# Designing a nanobody against a bacterial DUF2958 domain-containing protein

The target, a DUF2958 domain-containing protein from bacteria: MKLMTKELEKRFAEVGDQSQSSNPLIIAKFFAPSHSATWYATELDVENSICFGYVTGLAFDEWGTFSITELESLQLPFGLHVERDRFFKEIRFKELIKEQDIDLEHY

Our starting nanobody, numbered sequentially rather than by an antibody scheme: QVQLVESGGGLVQVGGSLRLSCVVSGSTFSKYAVGWYRQAPGKRREMVADITPSGRTFYAGSVKGRFTISRDNAKKTSYLQMNNVKPEDTGVYYCRLAGIDSYWGQGTQVTVSS

Folding the sequences together gives this model.
Amino acid sequence: MKLMTKELEKRFAEVGDQSQSSNPLIIAKFFAPSHSATWYATELDVENSICFGYVTGLAFDEWGTFSITELESLQLPFGLHVERDRFFKEIRFKELIKEQDIDLEHY
Amino acid sequence: QVQLVESGGGLVQVGGSLRLSCVVSGSTFSKYAVGWYRQAPGKRREMVADITPSGRTFYAGSVKGRFTISRDNAKKTSYLQMNNVKPEDTGVYYCRLAGIDSYWGQGTQVTVSS
Repeated sequence: MKLMTKELEKRFAEVGDQSQSSNPLIIAKFFAPSHSATWYATELDVENSICFGYVTGLAFDEWGTFSITELESLQLPFGLHVERDRFFKEIRFKELIKEQDIDLEHY
Repeated sequence: QVQLVESGGGLVQVGGSLRLSCVVSGSTFSKYAVGWYRQAPGKRREMVADITPSGRTFYAGSVKGRFTISRDNAKKTSYLQMNNVKPEDTGVYYCRLAGIDSYWGQGTQVTVSS
């Protein structure tokens, strides 16, 4: 399943480099439907299909890079795959974490 | 088989500098983002810096302006230049090749002393 769209690529380009921000804008959300894993993307290296962002629901919640191509290749149980949240609305990172505080658990 | 080996850790005085290296052997280094992470005793591991195959860099706010990540694809090596180090920079530093099955090194200790 394709996780990136031309519209998202344009939006990542419009927002651009967020490395100077302590509160970057999260532009896209990808998730594993059968699992708790969620990838929140703030920047895109379009040439290599690599995002920078915040990953939750694995062993650790942490910032890092992740490959869109590798996420698209994941085979989950029951024929499921990683999906793009089509209803996701852009949100600042600190706002996202504030919304998550009511359900925060240690990994 | 991919293997990552960090080196260059050690004791450094506050305000000093240290350069860490991560040498990668195995498959294609040039296709992966490389990250540096650190973990102090009793604390969660945190991202310090990350660099994409094309050279785009990302830094934790606590190290921006003081640390510089770089890569040399020909040598399959990533460097973390640590300047103006602080006591809170103390910890074990790990390099990572980002992927579905992320590859990690064994770590190198950095200790900042006053």

Every structure and change in binding we discuss is a computer prediction, not a measurement.

## CDR2 and the target's acidic patch

Our first design swaps Y32→F, S54→D and R96→V, and in the prediction it appears to compromise binding severely. No reliable pose emerges. In the starting nanobody, our reference for now, Y32 and R96 only graze the target, while S54 hydrogen-bonds to the target's D45. An aspartate there could be repelled, but with three swaps we cannot assign blame.

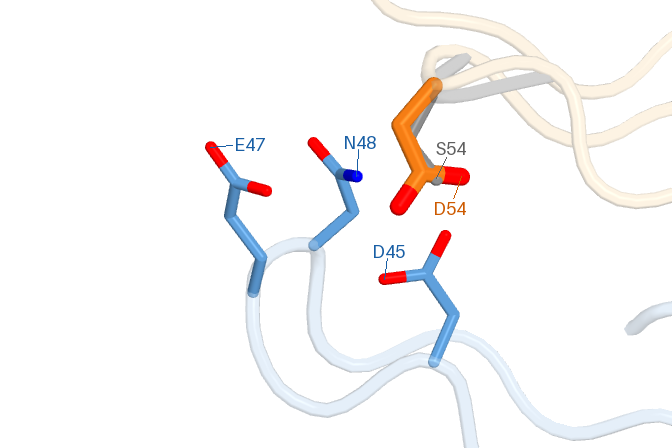
S54→D laid onto the reference pose near target D45, E47 and N48, with the old side chain gray, the new one orange and target residues blue. In every panel, a dashed line is a polar contact in that particular model; the description keeps to bonds found in a majority of the models.

If we made S54→T alone, predicted binding would be essentially untouched. Threonine also has a hydroxyl, and it keeps the bond to target D45 while adding one to N48. That extra bond brings no clear gain, so the reference stays.

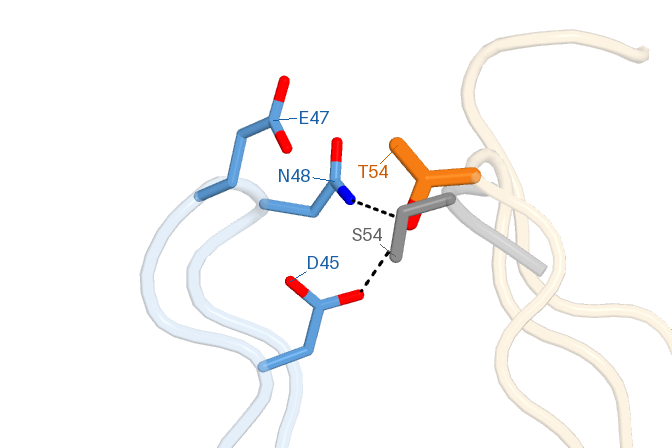
S54→T beside target D45, E47 and N48.

With S54→N, the computed affinity is roughly preserved. The amide takes over serine's bond to target D45, suggesting that several small, neutral polar groups can do this job. We keep serine.

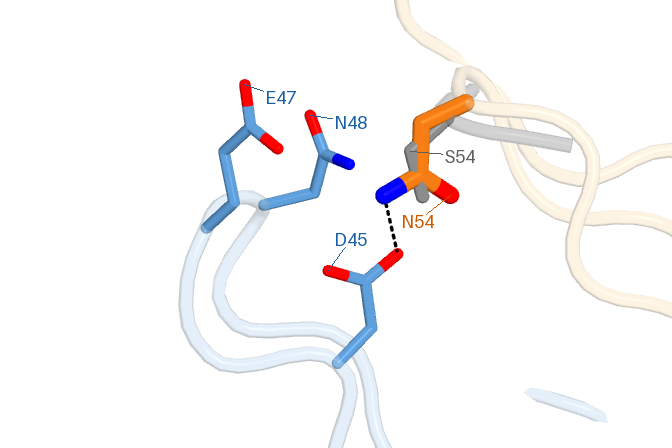
S54→N with target D45, E47 and N48.

## The CDR2 strands and the target's sheet

Taken together, D50→T, R56→Y and F58→P are a large predicted step backward, and the model cannot place the nanobody with confidence. In the reference, D50 hydrogen-bonds to target T65, R56 forms a salt bridge with E43, and F58 rests against the target's E43, F52 and T65. This design removes both the positive charge and that ring, and proline may distort the strand. Any of these could be responsible.

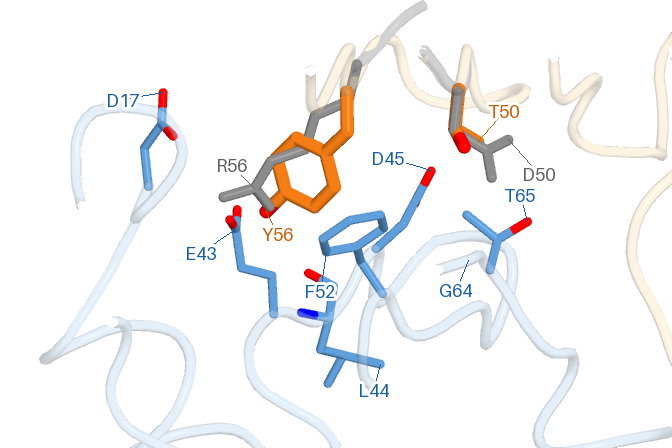
R56→Y and D50→T laid onto the reference pose, with target E43, D45, F52 and T65.

Now take F58→W, which appears to boost binding in the model. Tryptophan covers the same three target residues, and its ring NH offers something phenylalanine lacks: a hydrogen bond to target E43. Elsewhere, the nanobody's R44 gains a bond to the backbone of target D61 and its S54 reaches target N48, though its K64 stops packing against target Q20. A broad ring with a donor seems to suit this partly aromatic, partly acidic spot. This becomes the reference.

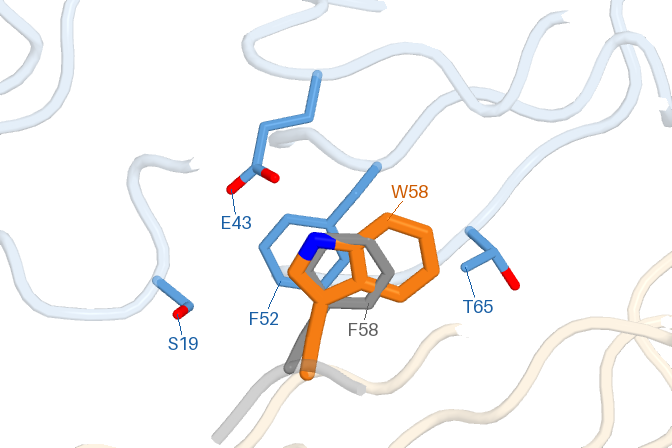
F58→W among target S19, E43, F52 and T65.

If we combined A33→S, T52→G and R56→H, modelled binding would be badly compromised. Serine adds a hydrogen bond to target T65, but glycine gives up threonine's bonding and packing with target D45. Histidine still bonds to target E43, without arginine's salt bridge or its bond to the L44 backbone. The bonds just gained by the nanobody's R44 and S54 also vanish. The weaker hold on the acidic residues probably matters, and we discard this design.

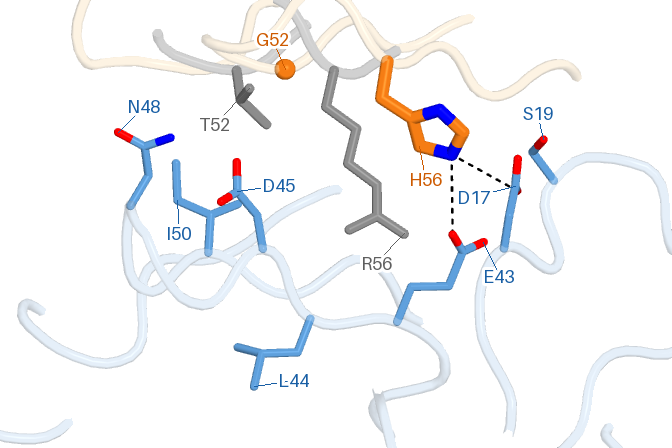
R56→H and T52→G near target E43, L44, D45 and N48.

With T52→E by itself, predicted affinity falls sharply, and no convincing complex forms. Threonine sits against target D45 and hydrogen-bonds to it. Glutamate would bring a longer, negatively charged side chain up to that carboxylate, so repulsion and crowding are both likely explanations.

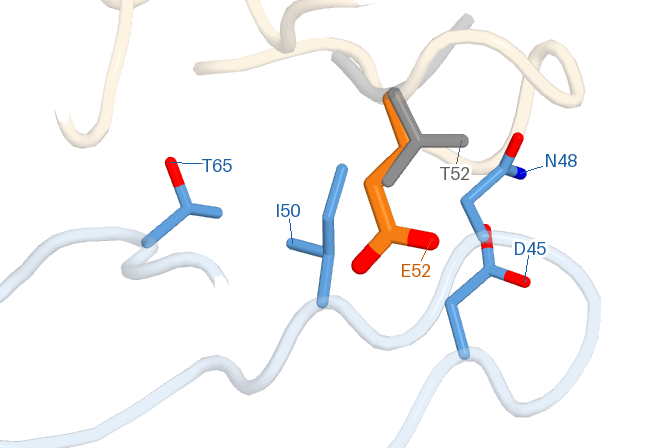
T52→E laid onto the reference pose, with target D45, N48, I50 and T65.

The combination of W58→F, G99→S and D101→V is neither a predicted gain nor a loss. Phenylalanine keeps the packing but drops the bond to target E43. In CDR3, position 99 only brushes target E70 either way, and 101 has no lasting contact. Perhaps tryptophan's advantage is modest, or the other swaps offset its removal. The reference keeps W58.

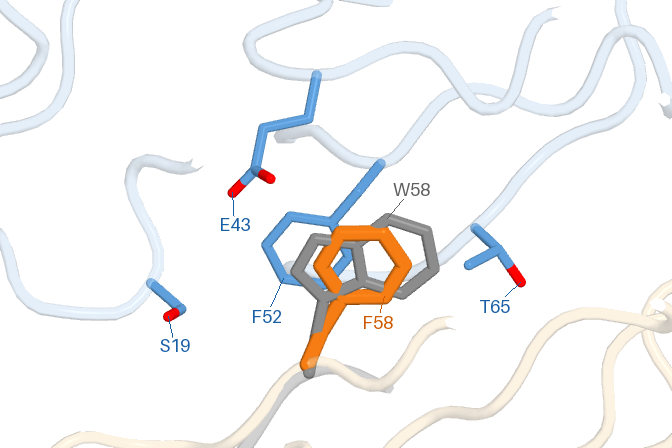
W58→F beside target S19, E43, F52 and T65.

Next come A33→P, P53→Q and W58→F, which the model suggests compromise binding heavily. Proline at 33 touches target I50 as well as T65, while glutamine at 53 loses I50 and keeps only N48. The bond from position 58 to target E43 goes, as do those from the nanobody's R44 to the target's D61 backbone and from its D50 to target T65. Since the previous design tolerates phenylalanine, I suspect that adding one proline and removing another disturbs the loops.

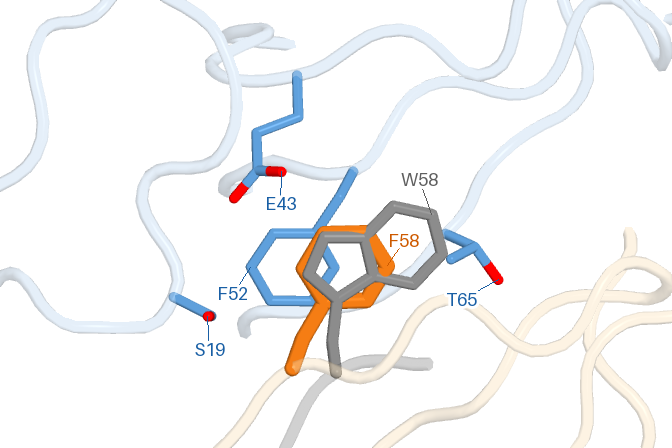
W58→F with target S19, E43, F52 and T65.

If we made D50→N, predicted binding would improve. Both side chains pack against target T65 and hydrogen-bond to it, so the contacts do not explain the gain. Charge might: a neutral amide is generally easier to bury than a carboxylate, especially against an acidic target. We carry N50 into the new reference.

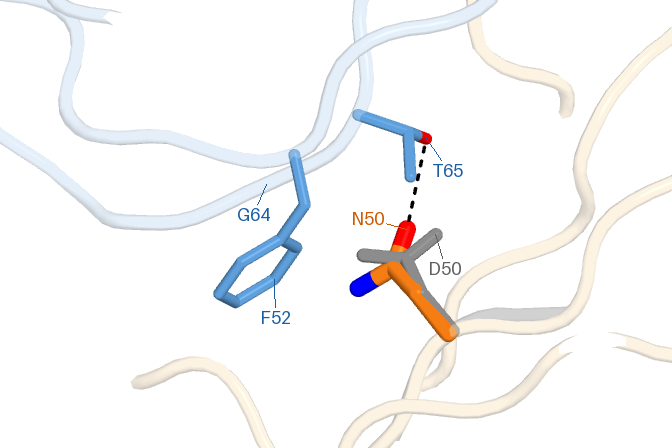
D50→N near target F52, G64 and T65.

When we revisit S54→N on this reference, computed affinity again holds about level. Serine bonds to target D45 and N48, whereas asparagine bonds to E47 and N48. This loop seems to offer interchangeable polar partners, and serine stays.

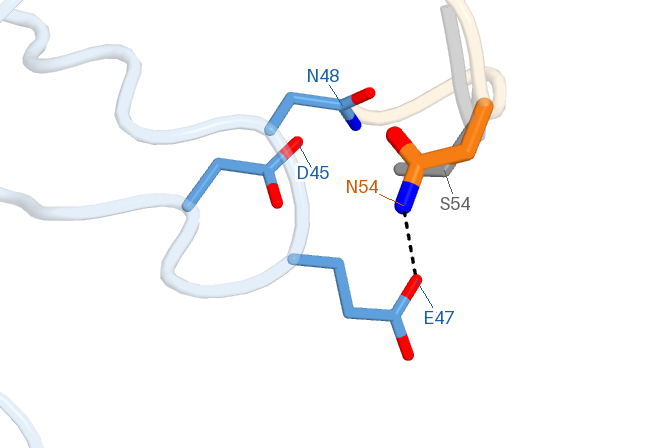
S54→N beside target D45, E47 and N48.

W58→A is a large step backward in predicted binding, leaving no dependable pose. A methyl group can neither span the target's E43, F52 and T65 nor donate a hydrogen bond. Because phenylalanine can serve here, the lost aromatic surface is probably the main cost.

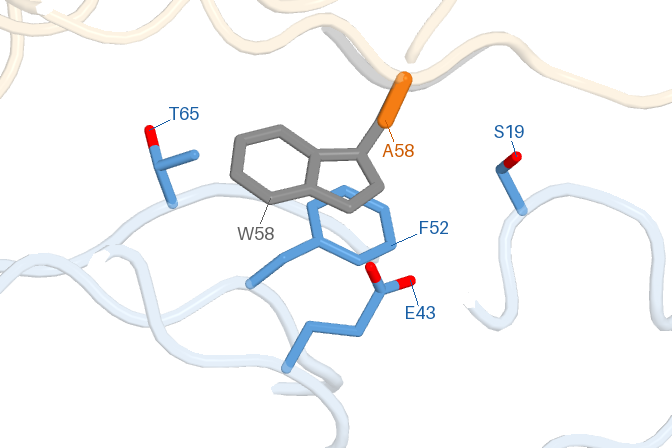
W58→A laid onto the reference pose, with target S19, E43, F52 and T65.

## CDR2 and its neighboring loops

The next design carries V34→M, S54→T and D101→L, and by the calculation it appears to strengthen binding. Positions 34 and 101 make no steady contact with the target before or after. Threonine keeps serine's bond to target N48 but loses D45, and the nanobody's N50 gains a bond to the backbone of target T65. S54→T alone was neutral earlier, so better loop support or one less negative charge may contribute, but we cannot separate them. All three swaps enter the reference.

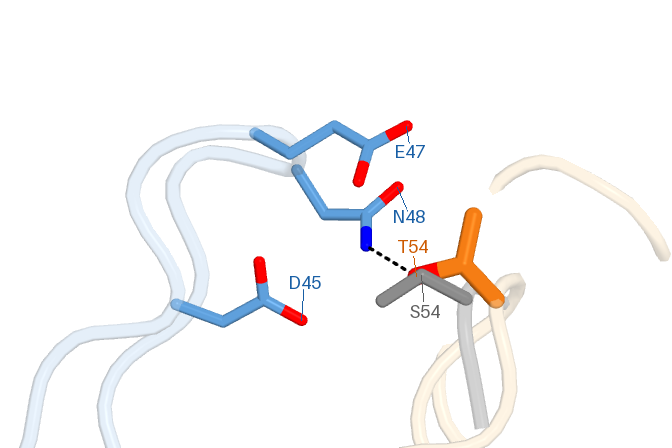
S54→T with target D45, E47 and N48.

If we introduced S30→E, T54→N and W58→F, we would expect binding to suffer greatly. The pose shifts, and positions 54 and 58 both lose hold of the target. The nanobody's R44 loses its bond to target D61, and its T52 no longer packs on target D45. N54 and F58 have each been tolerated before, which points to their combination or to the added negative charge, although position 30 makes no steady contact in either design. We keep the reference.

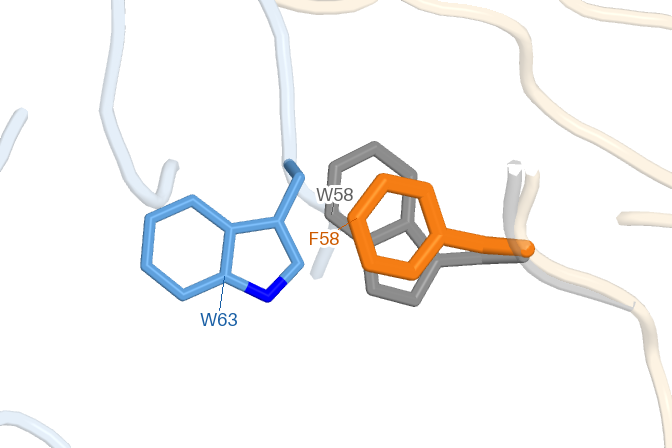
W58→F with the old nanobody laid onto the new pose, near target W63.

With K31→F, T52→K and P53→L, modelled affinity drops steeply, and no trustworthy pose is found. In the reference, K31 just grazes target I50, T52 bonds to target D45, and P53 nestles against target N48 and I50. Lysine might seem a natural partner for aspartate, but this turn may lack room for long side chains or depend on proline for its shape. The three swaps remain entangled.

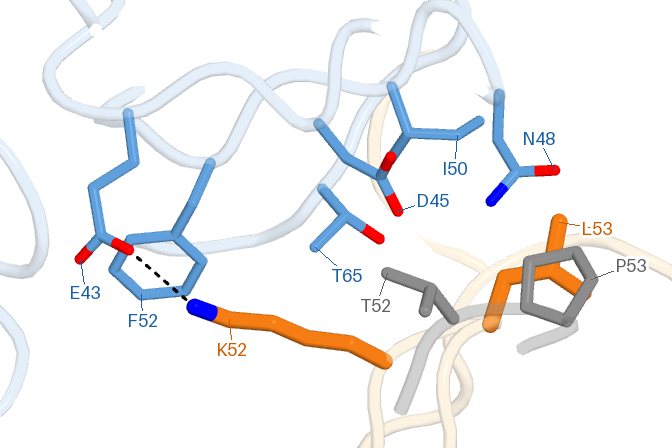
T52→K and P53→L laid onto the reference pose, with target D45, N48 and I50.

For predicted binding, F29→D is neither a gain nor a loss. Neither residue has a steady contact with the target, though the nanobody's N50 loses its bond to the target's T65 backbone. Added negative charge is therefore not always costly, at least away from the interface. The reference keeps F29.

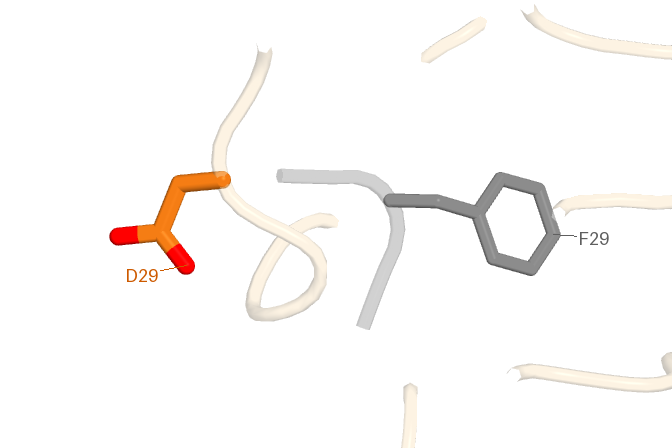
F29→D with the old nanobody laid onto the new pose and no target residue close enough to draw.

## The whole interface

The best design carries V34→M, D50→N, S54→T, F58→W and D101→L. It is predicted to bind far better than the start, with a confidently modelled interface.

Its sequence: QVQLVESGGGLVQVGGSLRLSCVVSGSTFSKYAMGWYRQAPGKRREMVANITPTGRTWYAGSVKGRFTISRDNAKKTSYLQMNNVKPEDTGVYYCRLAGILSYWGQGTQVTVSS

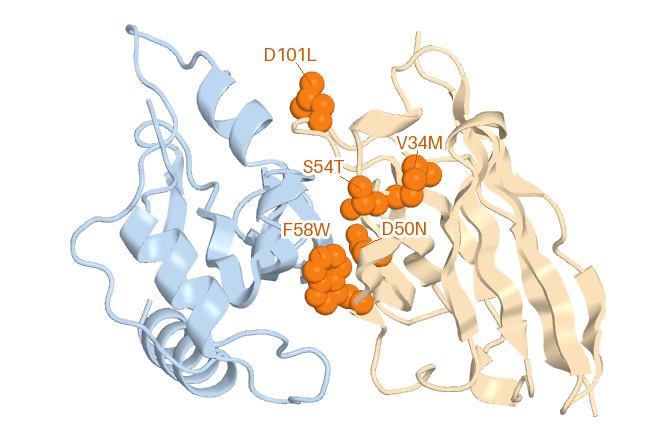
The final complex, with the target pale blue, the nanobody pale orange and side chains that differ from the start as orange spheres.

So what does this target want? The predictions favor a CDR2 that meets its acidic residues with hydrogen-bond donors and covers its sheet with an aromatic ring. On the nanobody, that means a large aromatic at 58, preferably tryptophan, over target E43, F52 and T65, and a neutral amide at 50 against T65. They favor a compact threonine at 52 beside target D45, while 54 accepts serine, threonine or usually asparagine. R56, paired with target E43, and P53, against target N48 and I50, look worth keeping, though they were only changed alongside other residues.

The framework and CDR3 complete the modelled interface through residues never swapped. The nanobody's Y37, R44, R45 and M47 engage the target's stretch from F60 to W63, including a salt bridge from R45 to E62, and its I100 lies against target E70 and L74.

The predictions argue against a tiny side chain at 58 and an acidic one at 52. Less firmly, they also discourage negative charge at 50 and 54, bulky replacements in the CDR2 turn, and new prolines at the interface.